Designing a minibinder for a DUF779 domain-containing protein

The target is a DUF779 domain-containing protein from Rhodocyclales, or possibly one domain of it.

Target sequence: MSVVERIVATDSALAFIERLMLKHGPLVLCQAGACREDGAANCLPQGEFIAGTADLILGEIGGCRFYITESQYEYWQYHQLIVDVMTQIGEGGSLSLGDLDGGRLQTRSRVYSTEEWAALSLKPSH

Starting binder, 65 residues: SARELREELQDFIDRLRLTPEARERFEALLARIPDASPAEQRRIFREMKAVYKEYMARRKERRAA

Predicted complex (target, then binder):
Amino acid sequence: MSVVERIVATDSALAFIERLMLKHGPLVLCQAGACREDGAANCLPQGEFIAGTADLILGEIGGCRFYITESQYEYWQYHQLIVDVMTQIGEGGSLSLGDLDGGRLQTRSRVYSTEEWAALSLKPSH
Amino acid sequence: SARELREELQDFIDRLRLTPEARERFEALLARIPDASPAEQRRIFREMKAVYKEYMARRKERRAA
Repeated sequence: MSVVERIVATDSALAFIERLMLKHGPLVLCQAGACREDGAANCLPQGEFIAGTADLILGEIGGCRFYITESQYEYWQYHQLIVDVMTQIGEGGSLSLGDLDGGRLQTRSRVYSTEEWAALSLKPSH
Repeated sequence: SARELREELQDFIDRLRLTPEARERFEALLARIPDASPAEQRRIFREMKAVYKEYMARRKERRAA
């Protein structure tokens, strides 16, 4: 039986994350901004990231921890988040390192099936 | 909106262990957002990205030394 993941990434996003880590060293990711359908993932240097008490580790993609706040989790908990990369970047408030290197990491979502939801483990921890 | 943009950028900056110099630069830019037109907001954001890019480049140099 496969483990149901709360956070996954496309192959192109994983390749982009690998390139970012080669350039910038170890990274973390976090869900950016307001709870919107077209969300973004901020990419920050691991050594300078400050995890707050409300930050949860949703999972790991590409060797990077992916953080989400408790309030974001309350909104997204019934959805799998899917990190993708887009190369045509419009206006945005994201300071993601990816934006600086020609790609924006975005988070898409899909609602879990009943079977997937039933198989999910405990709430993510800090 | 200008308020939402400022709040989102402030939250991002607060997640970083910044040098005092870098924090001062980011805070000065954030202070300009509430009164900025949409066009000025885009300019401020581009400047913040430039400051962040410079910070990351200097961080890489410090780690290499």

The target's site combines hydrophobic residues (Leu44, Pro45, Leu95, Leu97, Leu100), acidic ones (Glu48, Asp55, Glu91) and a glycine-rich loop containing Gly92 and Gly93. The binder meets it with helix 1, the following loop and helix 3. Every structure and outcome here is computed rather than measured. Each mutant is made from, and compared with, the template, meaning the best design so far.

1. Is the L16Y/M56Y mutant likely to gain or lose affinity? Prediction: likely to lose a great deal. In the template, the binder's Leu16 rests against target Leu44 and Glu48, while its Met56 lies against target His24, Pro45 and Leu97. The mutant cannot be placed reliably. Tyrosine may be too bulky at either position, but neither change is tested alone.

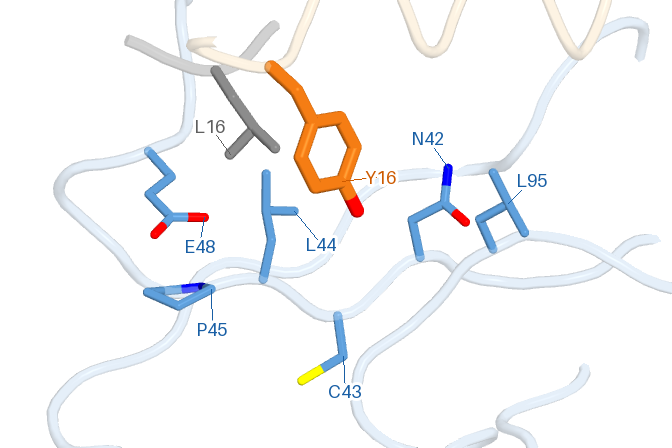
L16Y near target Leu44, Pro45 and Glu48, with the old side chain gray, the new one orange and target residues blue. In every panel, a dashed line is a polar contact in that particular model; some don't hold up in repeat predictions, and the text doesn't count them.

2. Does F12Y/L16F favour or disfavour binding? Prediction: it strongly disfavours binding. Phe12, on binder helix 1, normally covers target Asn42, Leu44 and Leu95. Adding a hydroxyl there while enlarging nearby Leu16 could crowd this largely hydrophobic patch, though no dependable pose emerges to confirm it.

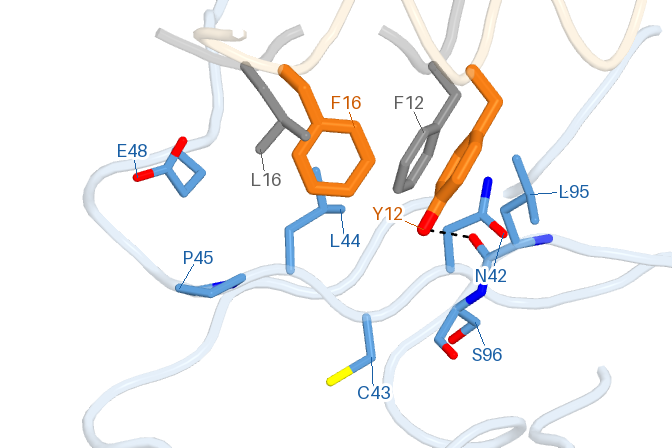
F12Y and L16F near target Asn42, Leu44, Glu48 and Leu95.

3. Is binding preserved in the D14N/F45L mutant? Prediction: yes, essentially preserved, and the template stays. Binder residue 14 only grazes target Ile50 either way. On helix 3, Phe45 lies along the target loop from Gly92 to Leu95, whereas leucine reaches just Gly93. A new salt bridge from binder Arg46 to target Glu91 and a hydrogen bond from binder Lys49 to the target's Gly92 backbone may compensate.

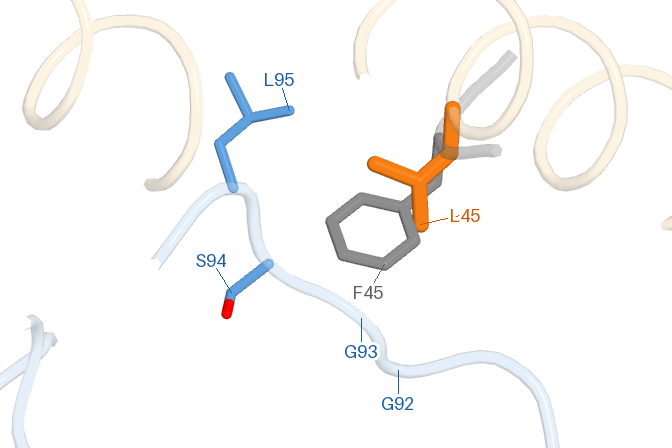
F45L beside the target loop from Gly92 to Leu95.

4. Hypothetically, would L9E/K53F make binding worse or better? Prediction: much worse. In the template, binder Leu9 touches target Leu95, and binder Lys53 touches target Leu100. A charge against leucine is usually costly, and a rigid ring may not fit where flexible lysine does. Without a reliable pose, both explanations stay open.

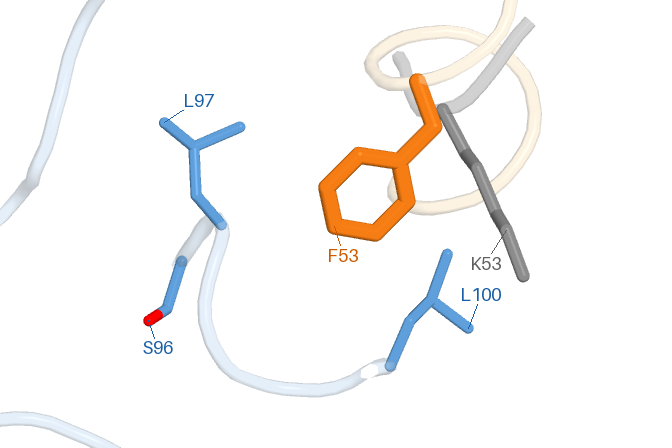
K53F near target Ser96, Leu97 and Leu100.

5. Is L5S/K53W positive, negative or null for affinity? Prediction: strongly negative, most likely. Binder Leu5 has no lasting target contact, so serine might act by weakening helix 1. Tryptophan again puts a ring where binder Lys53 meets target Leu100. No convincing complex forms, and the two effects cannot be separated.

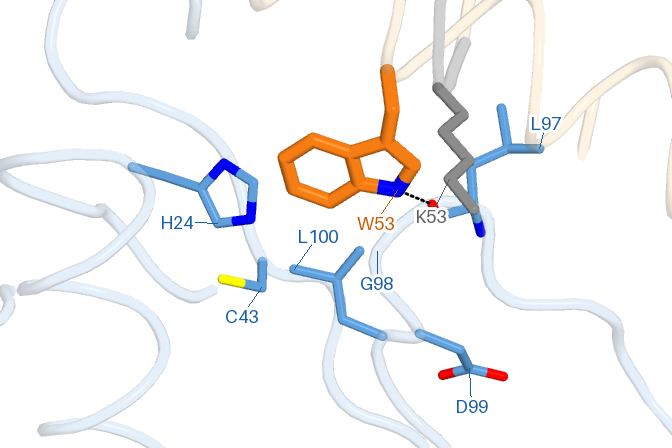
K53W near target His24, Leu97 and Leu100.

6. Is Q10R/M56L likely to gain or lose affinity? Prediction: likely to gain. Binder residue 10 stays off the target. Leu56 keeps methionine's contact with target Leu97 but gives up His24 and Pro45, while binder Arg46 settles against target Glu91. These contacts do not clearly explain the gain or say which change earns it. Both changes enter the template.

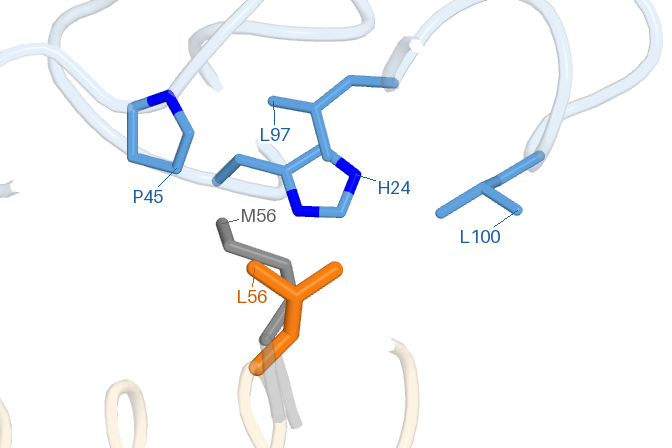
M56L near target His24, Pro45 and Leu97.

7. Does F12I/R17E favour or disfavour binding? Prediction: it does neither, so the template stands. Binder Ile12 retains target Asn42 and Leu95 but loses Leu44 and Ser96. In the binder's loop, Glu17 drops arginine's hydrogen bond to target Gly47, yet keeps the backbone pairing with Glu48 and the packing against Glu48 and Ile50. Backbone bonds need no particular charge, which may explain the tolerance.

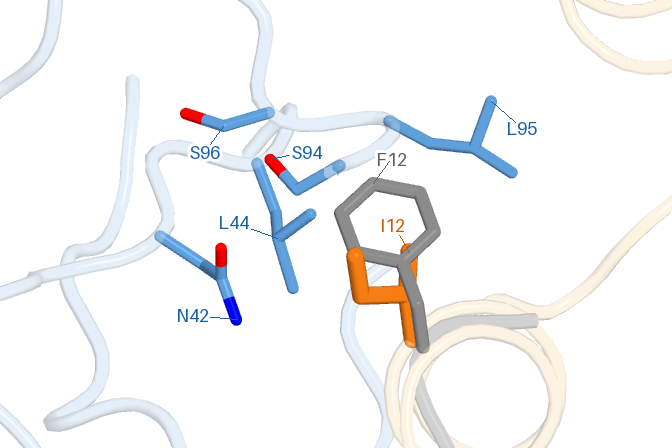
F12I near target Asn42, Leu44 and Leu95.

8. Is binding preserved with E8Q/R15F? Prediction: no, it is greatly reduced. Helix 1 of the template forms salt bridges from Glu8 to target Arg36 and from Arg15 to target Asp55. Arg15 also leans on target Phe49 and pairs backbones with Ile50. Neither replacement can form a salt bridge, which may be why the mutant finds no settled position.

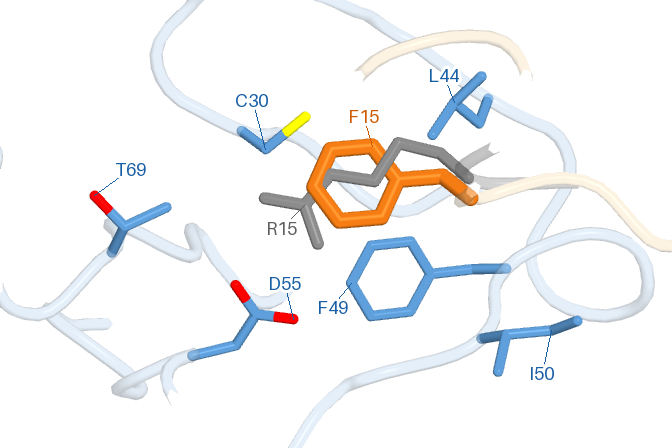
R15F near target Phe49, Ile50 and Asp55.

9. Would R17G/K49A make this a worse or better binder? Prediction: far worse. Glycine removes the binder side chain lying against target Glu48 and Ile50 and may loosen the loop. Alanine is probably too short to replace binder Lys49 against target Leu95 and Leu100. The mutant's placement is too uncertain to show new contacts.

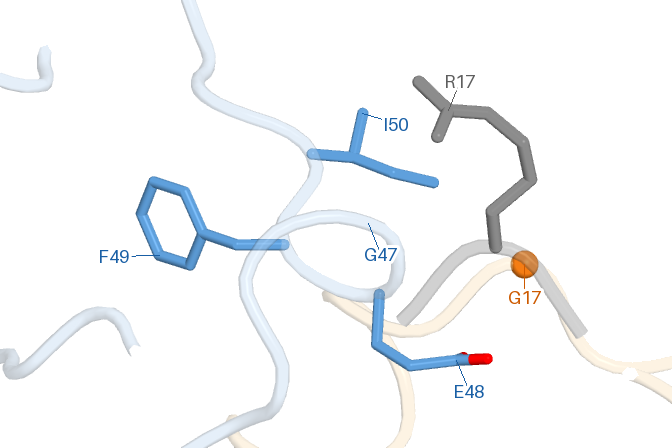
R17G beside target Gly47, Glu48 and Ile50.

10. How does F45D/Y52F rate for affinity: positive, negative or null? Prediction: very negative, most likely. Binder Asp45 merely brushes target Gly92, where phenylalanine covers Gly92 to Leu95, and it brings negative charge near Glu91. Binder Phe52 keeps tyrosine's contacts with target Leu95 and Leu100 and adds Ser96. The contacts cast more suspicion on F45D, without isolating it.

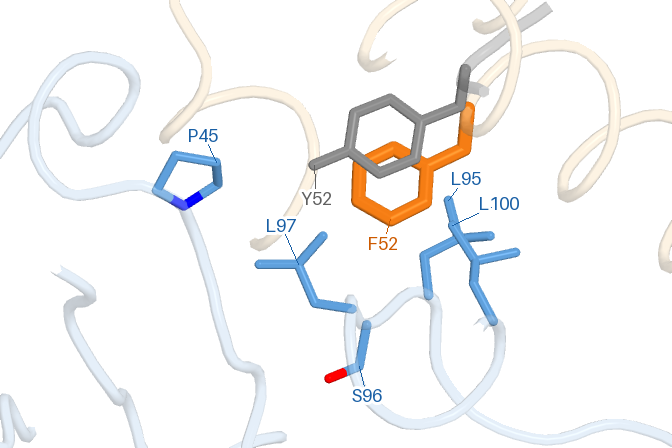
Y52F near target Leu95, Ser96 and Leu100.

11. Is F26T/R59V likely to gain or lose affinity? Prediction: likely to lose. Binder Arg59 forms a salt bridge with target Glu48, hydrogen-bonds to the His24 backbone and touches Pro45. Short, uncharged valine manages only to touch Glu48, although binder Arg63 takes over the bond to His24. On helix 2, F26T removes a faint contact with target Leu95 and might also weaken the binder's core.

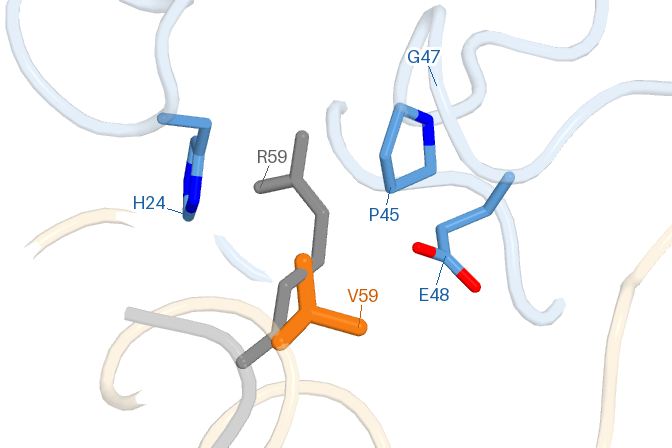
R59V near target His24, Pro45 and Glu48.

12. Does E8Q/F12V favour or disfavour binding? Prediction: it strongly favours binding. Binder Gln8 trades the salt bridge with target Arg36 for contact with Gly93. Val12 keeps target Leu44 and Leu95 while releasing Asn42 and Ser96. Along helix 1, Leu5 now reaches target Gly93, Asp11 hydrogen-bonds to the target's Gly33 backbone, and Arg15 meets target Leu44. A smaller residue 12 may let the helix seat better, but the gain belongs to the pair, and both join the template.

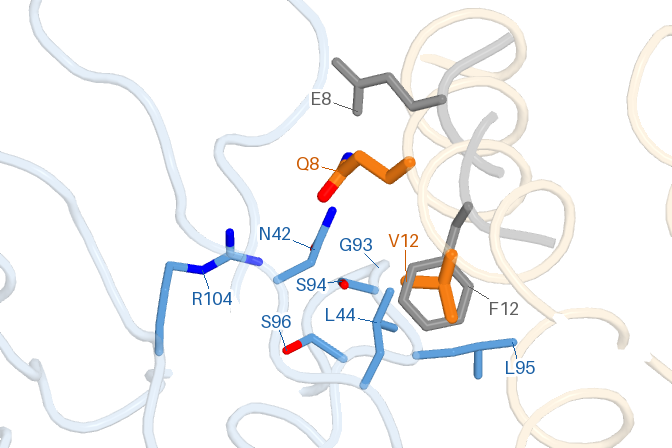
F12V and E8Q near target Leu44, Gly93 and Leu95.

13. Is binding preserved in the L16V/Y52M mutant? Prediction: no, it falls sharply. Binder residue 16 shifts from target Pro45 and Glu48 to Leu44. Binder Met52 keeps target Leu95 but loses Leu100, and helix 1 loses its hold on target Gly93. A flexible methionine may span the target's leucines less well than a broad ring.

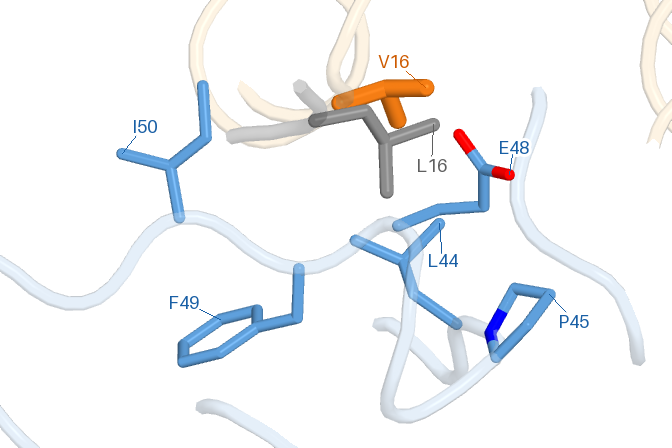
L16V near target Leu44, Pro45 and Glu48.

14. Hypothetically, would E4R/L16V make binding worse or better? Prediction: neither, and the template is unchanged. Binder residue 4 has no steady partner on the target before or after. Val16 again exchanges target Pro45 and Glu48 for Leu44, and binder Tyr55 gains a hydrogen bond to Glu48. Valine thus seems tolerable, which points to Y52M as the likelier problem in mutant 13.

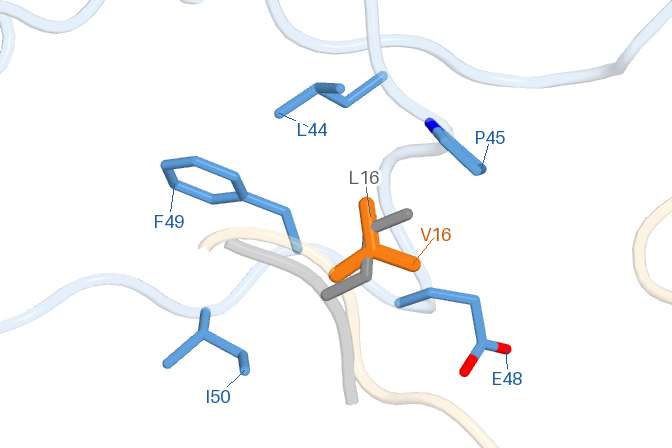
L16V with target Leu44, Pro45, Glu48 and Phe49.

15. Is F45I/L56I positive, negative or null for affinity? Prediction: most likely a large negative. Binder Phe45 spans target Glu91 to Ser94, but isoleucine touches only Gly93. Binder residue 56 moves from target Leu97 to Pro45, and Arg15 loses a hydrogen bond to the target's Ile50 backbone. Isoleucine branches close to the main chain, which may suit either helical position poorly.

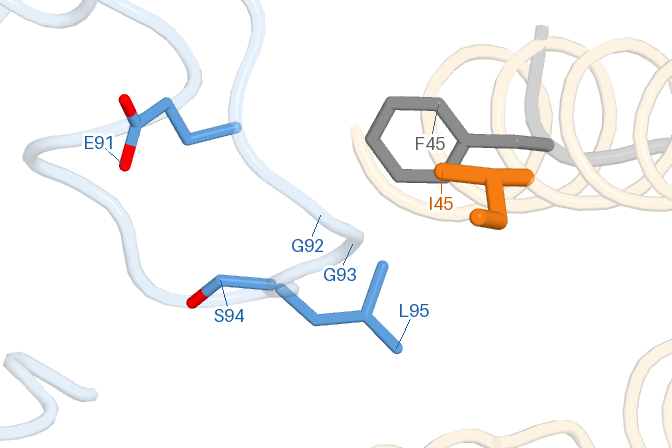
F45I beside the target loop from Glu91 to Leu95.

16. Is L5I/F45N likely to gain or lose affinity? Prediction: likely to lose heavily. Binder residue 5 slides from target Gly93 to Gly92. Asn45 hydrogen-bonds to the target's Glu91 backbone but gives up the ring's packing, while binder Gln8 and Asp11 lose target Gly93 and Gly33, respectively. Glycines leave backbone exposed for a flat ring to lie on, and a hydrogen bond may be a poor substitute.

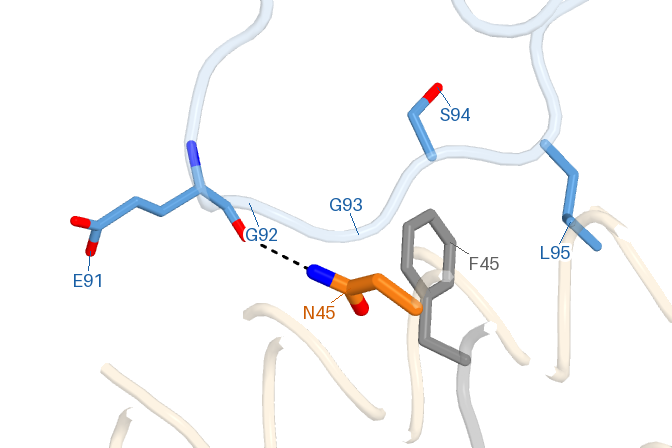
F45N beside target Glu91, Gly92 and Gly93.

17. Does L16V/F45L favour or disfavour binding? Prediction: it disfavours binding. Binder Val16 keeps target Glu48 and swaps Pro45 for Leu44. Binder Leu45 holds target Glu91 and Gly93 but loses Gly92 and Ser94. Since mutant 14 tolerates L16V, reduced loop coverage is the likelier cause. Mutant 3 carries F45L without a net loss, however, so its cost seems to depend on the surrounding sequence.

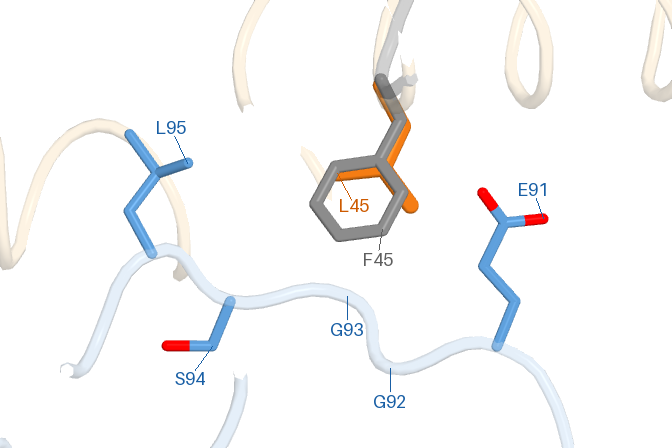
F45L beside target Glu91, Gly92, Gly93 and Ser94.

18. Is binding preserved with Q8Y/R59Q? Prediction: no, it is much reduced. Tyrosine may be too large where binder Gln8 meets target Gly93, and glutamine cannot reproduce the salt bridge from binder Arg59 to target Glu48. With no trustworthy pose, either or both could be responsible.

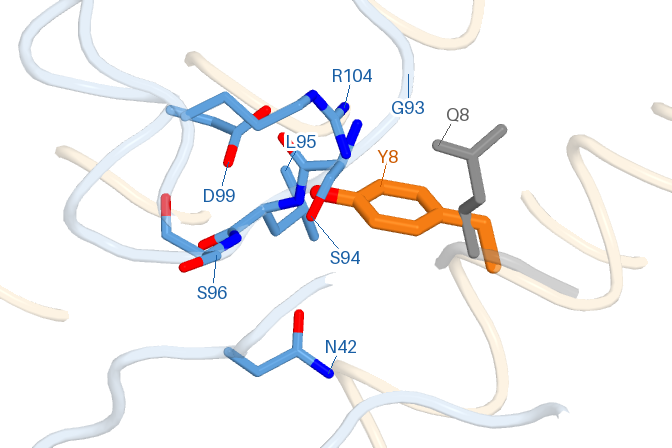
Q8Y, laid onto the template's pose, near target Gly93, Ser94 and Arg104.

19. Would E4R/R63L make this a worse or better binder? Prediction: neither better nor worse, so the template stays. Binder residue 4 remains off the target, and Leu63 loses only arginine's glancing contact with target Pro26. Elsewhere, binder Tyr55 gains a hydrogen bond to target Glu48 as Leu16 leaves target Pro45. Both changed positions appear peripheral.

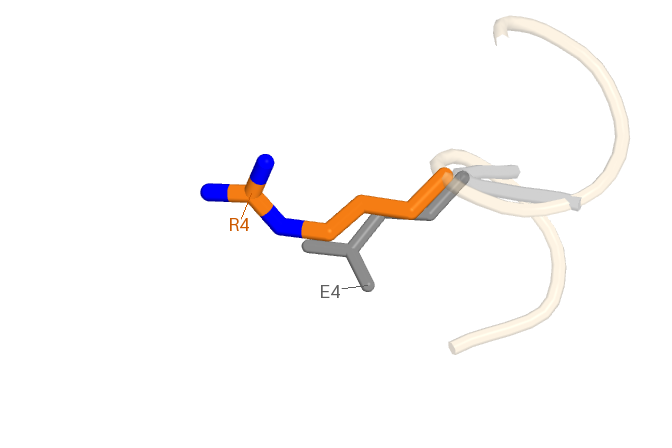
E4R, with no target residue close enough to be drawn.

The best design is mutant 12, which carries E8Q, Q10R, F12V and M56L. It is predicted to bind far better than the starting binder, with a confidently modelled interface.

Final binder: SARELREQLRDVIDRLRLTPEARERFEALLARIPDASPAEQRRIFREMKAVYKEYLARRKERRAA

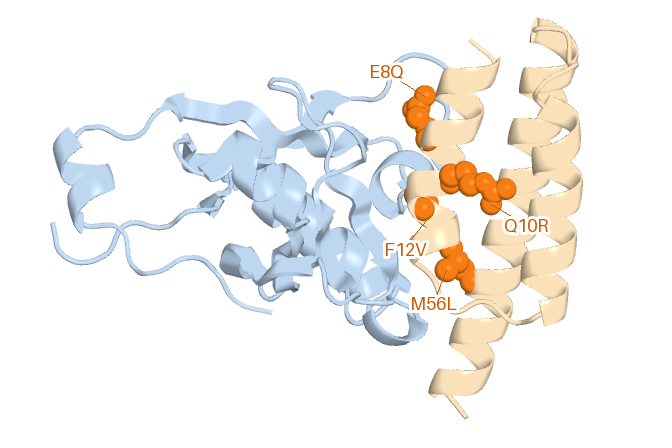
The final complex, with the target pale blue, the binder pale orange and side chains that differ from the start as orange spheres.

What does this target want from a binder? On helix 1, the predictions favour compact Val12 against target Leu44 and Leu95, paired with neutral Gln8 at target Gly93. Binder Leu5 and Leu9 add hydrophobic packing, Asp11 bonds to the target backbone, and Arg15 supplies a positive charge for target Asp55. In the binder's loop, they favour leucine or valine at 16, and accept either arginine or glutamate at 17, where the backbone pairs with target Glu48.

On helix 3, they favour a flat Phe45 across the target's glycine-rich loop, long Lys49 and aromatic Tyr52 over target Leu95 and Leu100, and Leu56 at target Leu97. Binder Arg46 and Arg59 flank this patch with salt bridges to target Glu91 and Glu48.

The predictions disfavour mutants with aromatic replacements at binder positions 8, 15, 16 or 53, tyrosine at 12 or 56, a charge at 9, a polar residue or isoleucine at 45, methionine at 52, or drastic shortening at 17 and 49. Both mutants lacking Arg59 also fare worse. Because the changes come in pairs, each single-position warning remains an inference.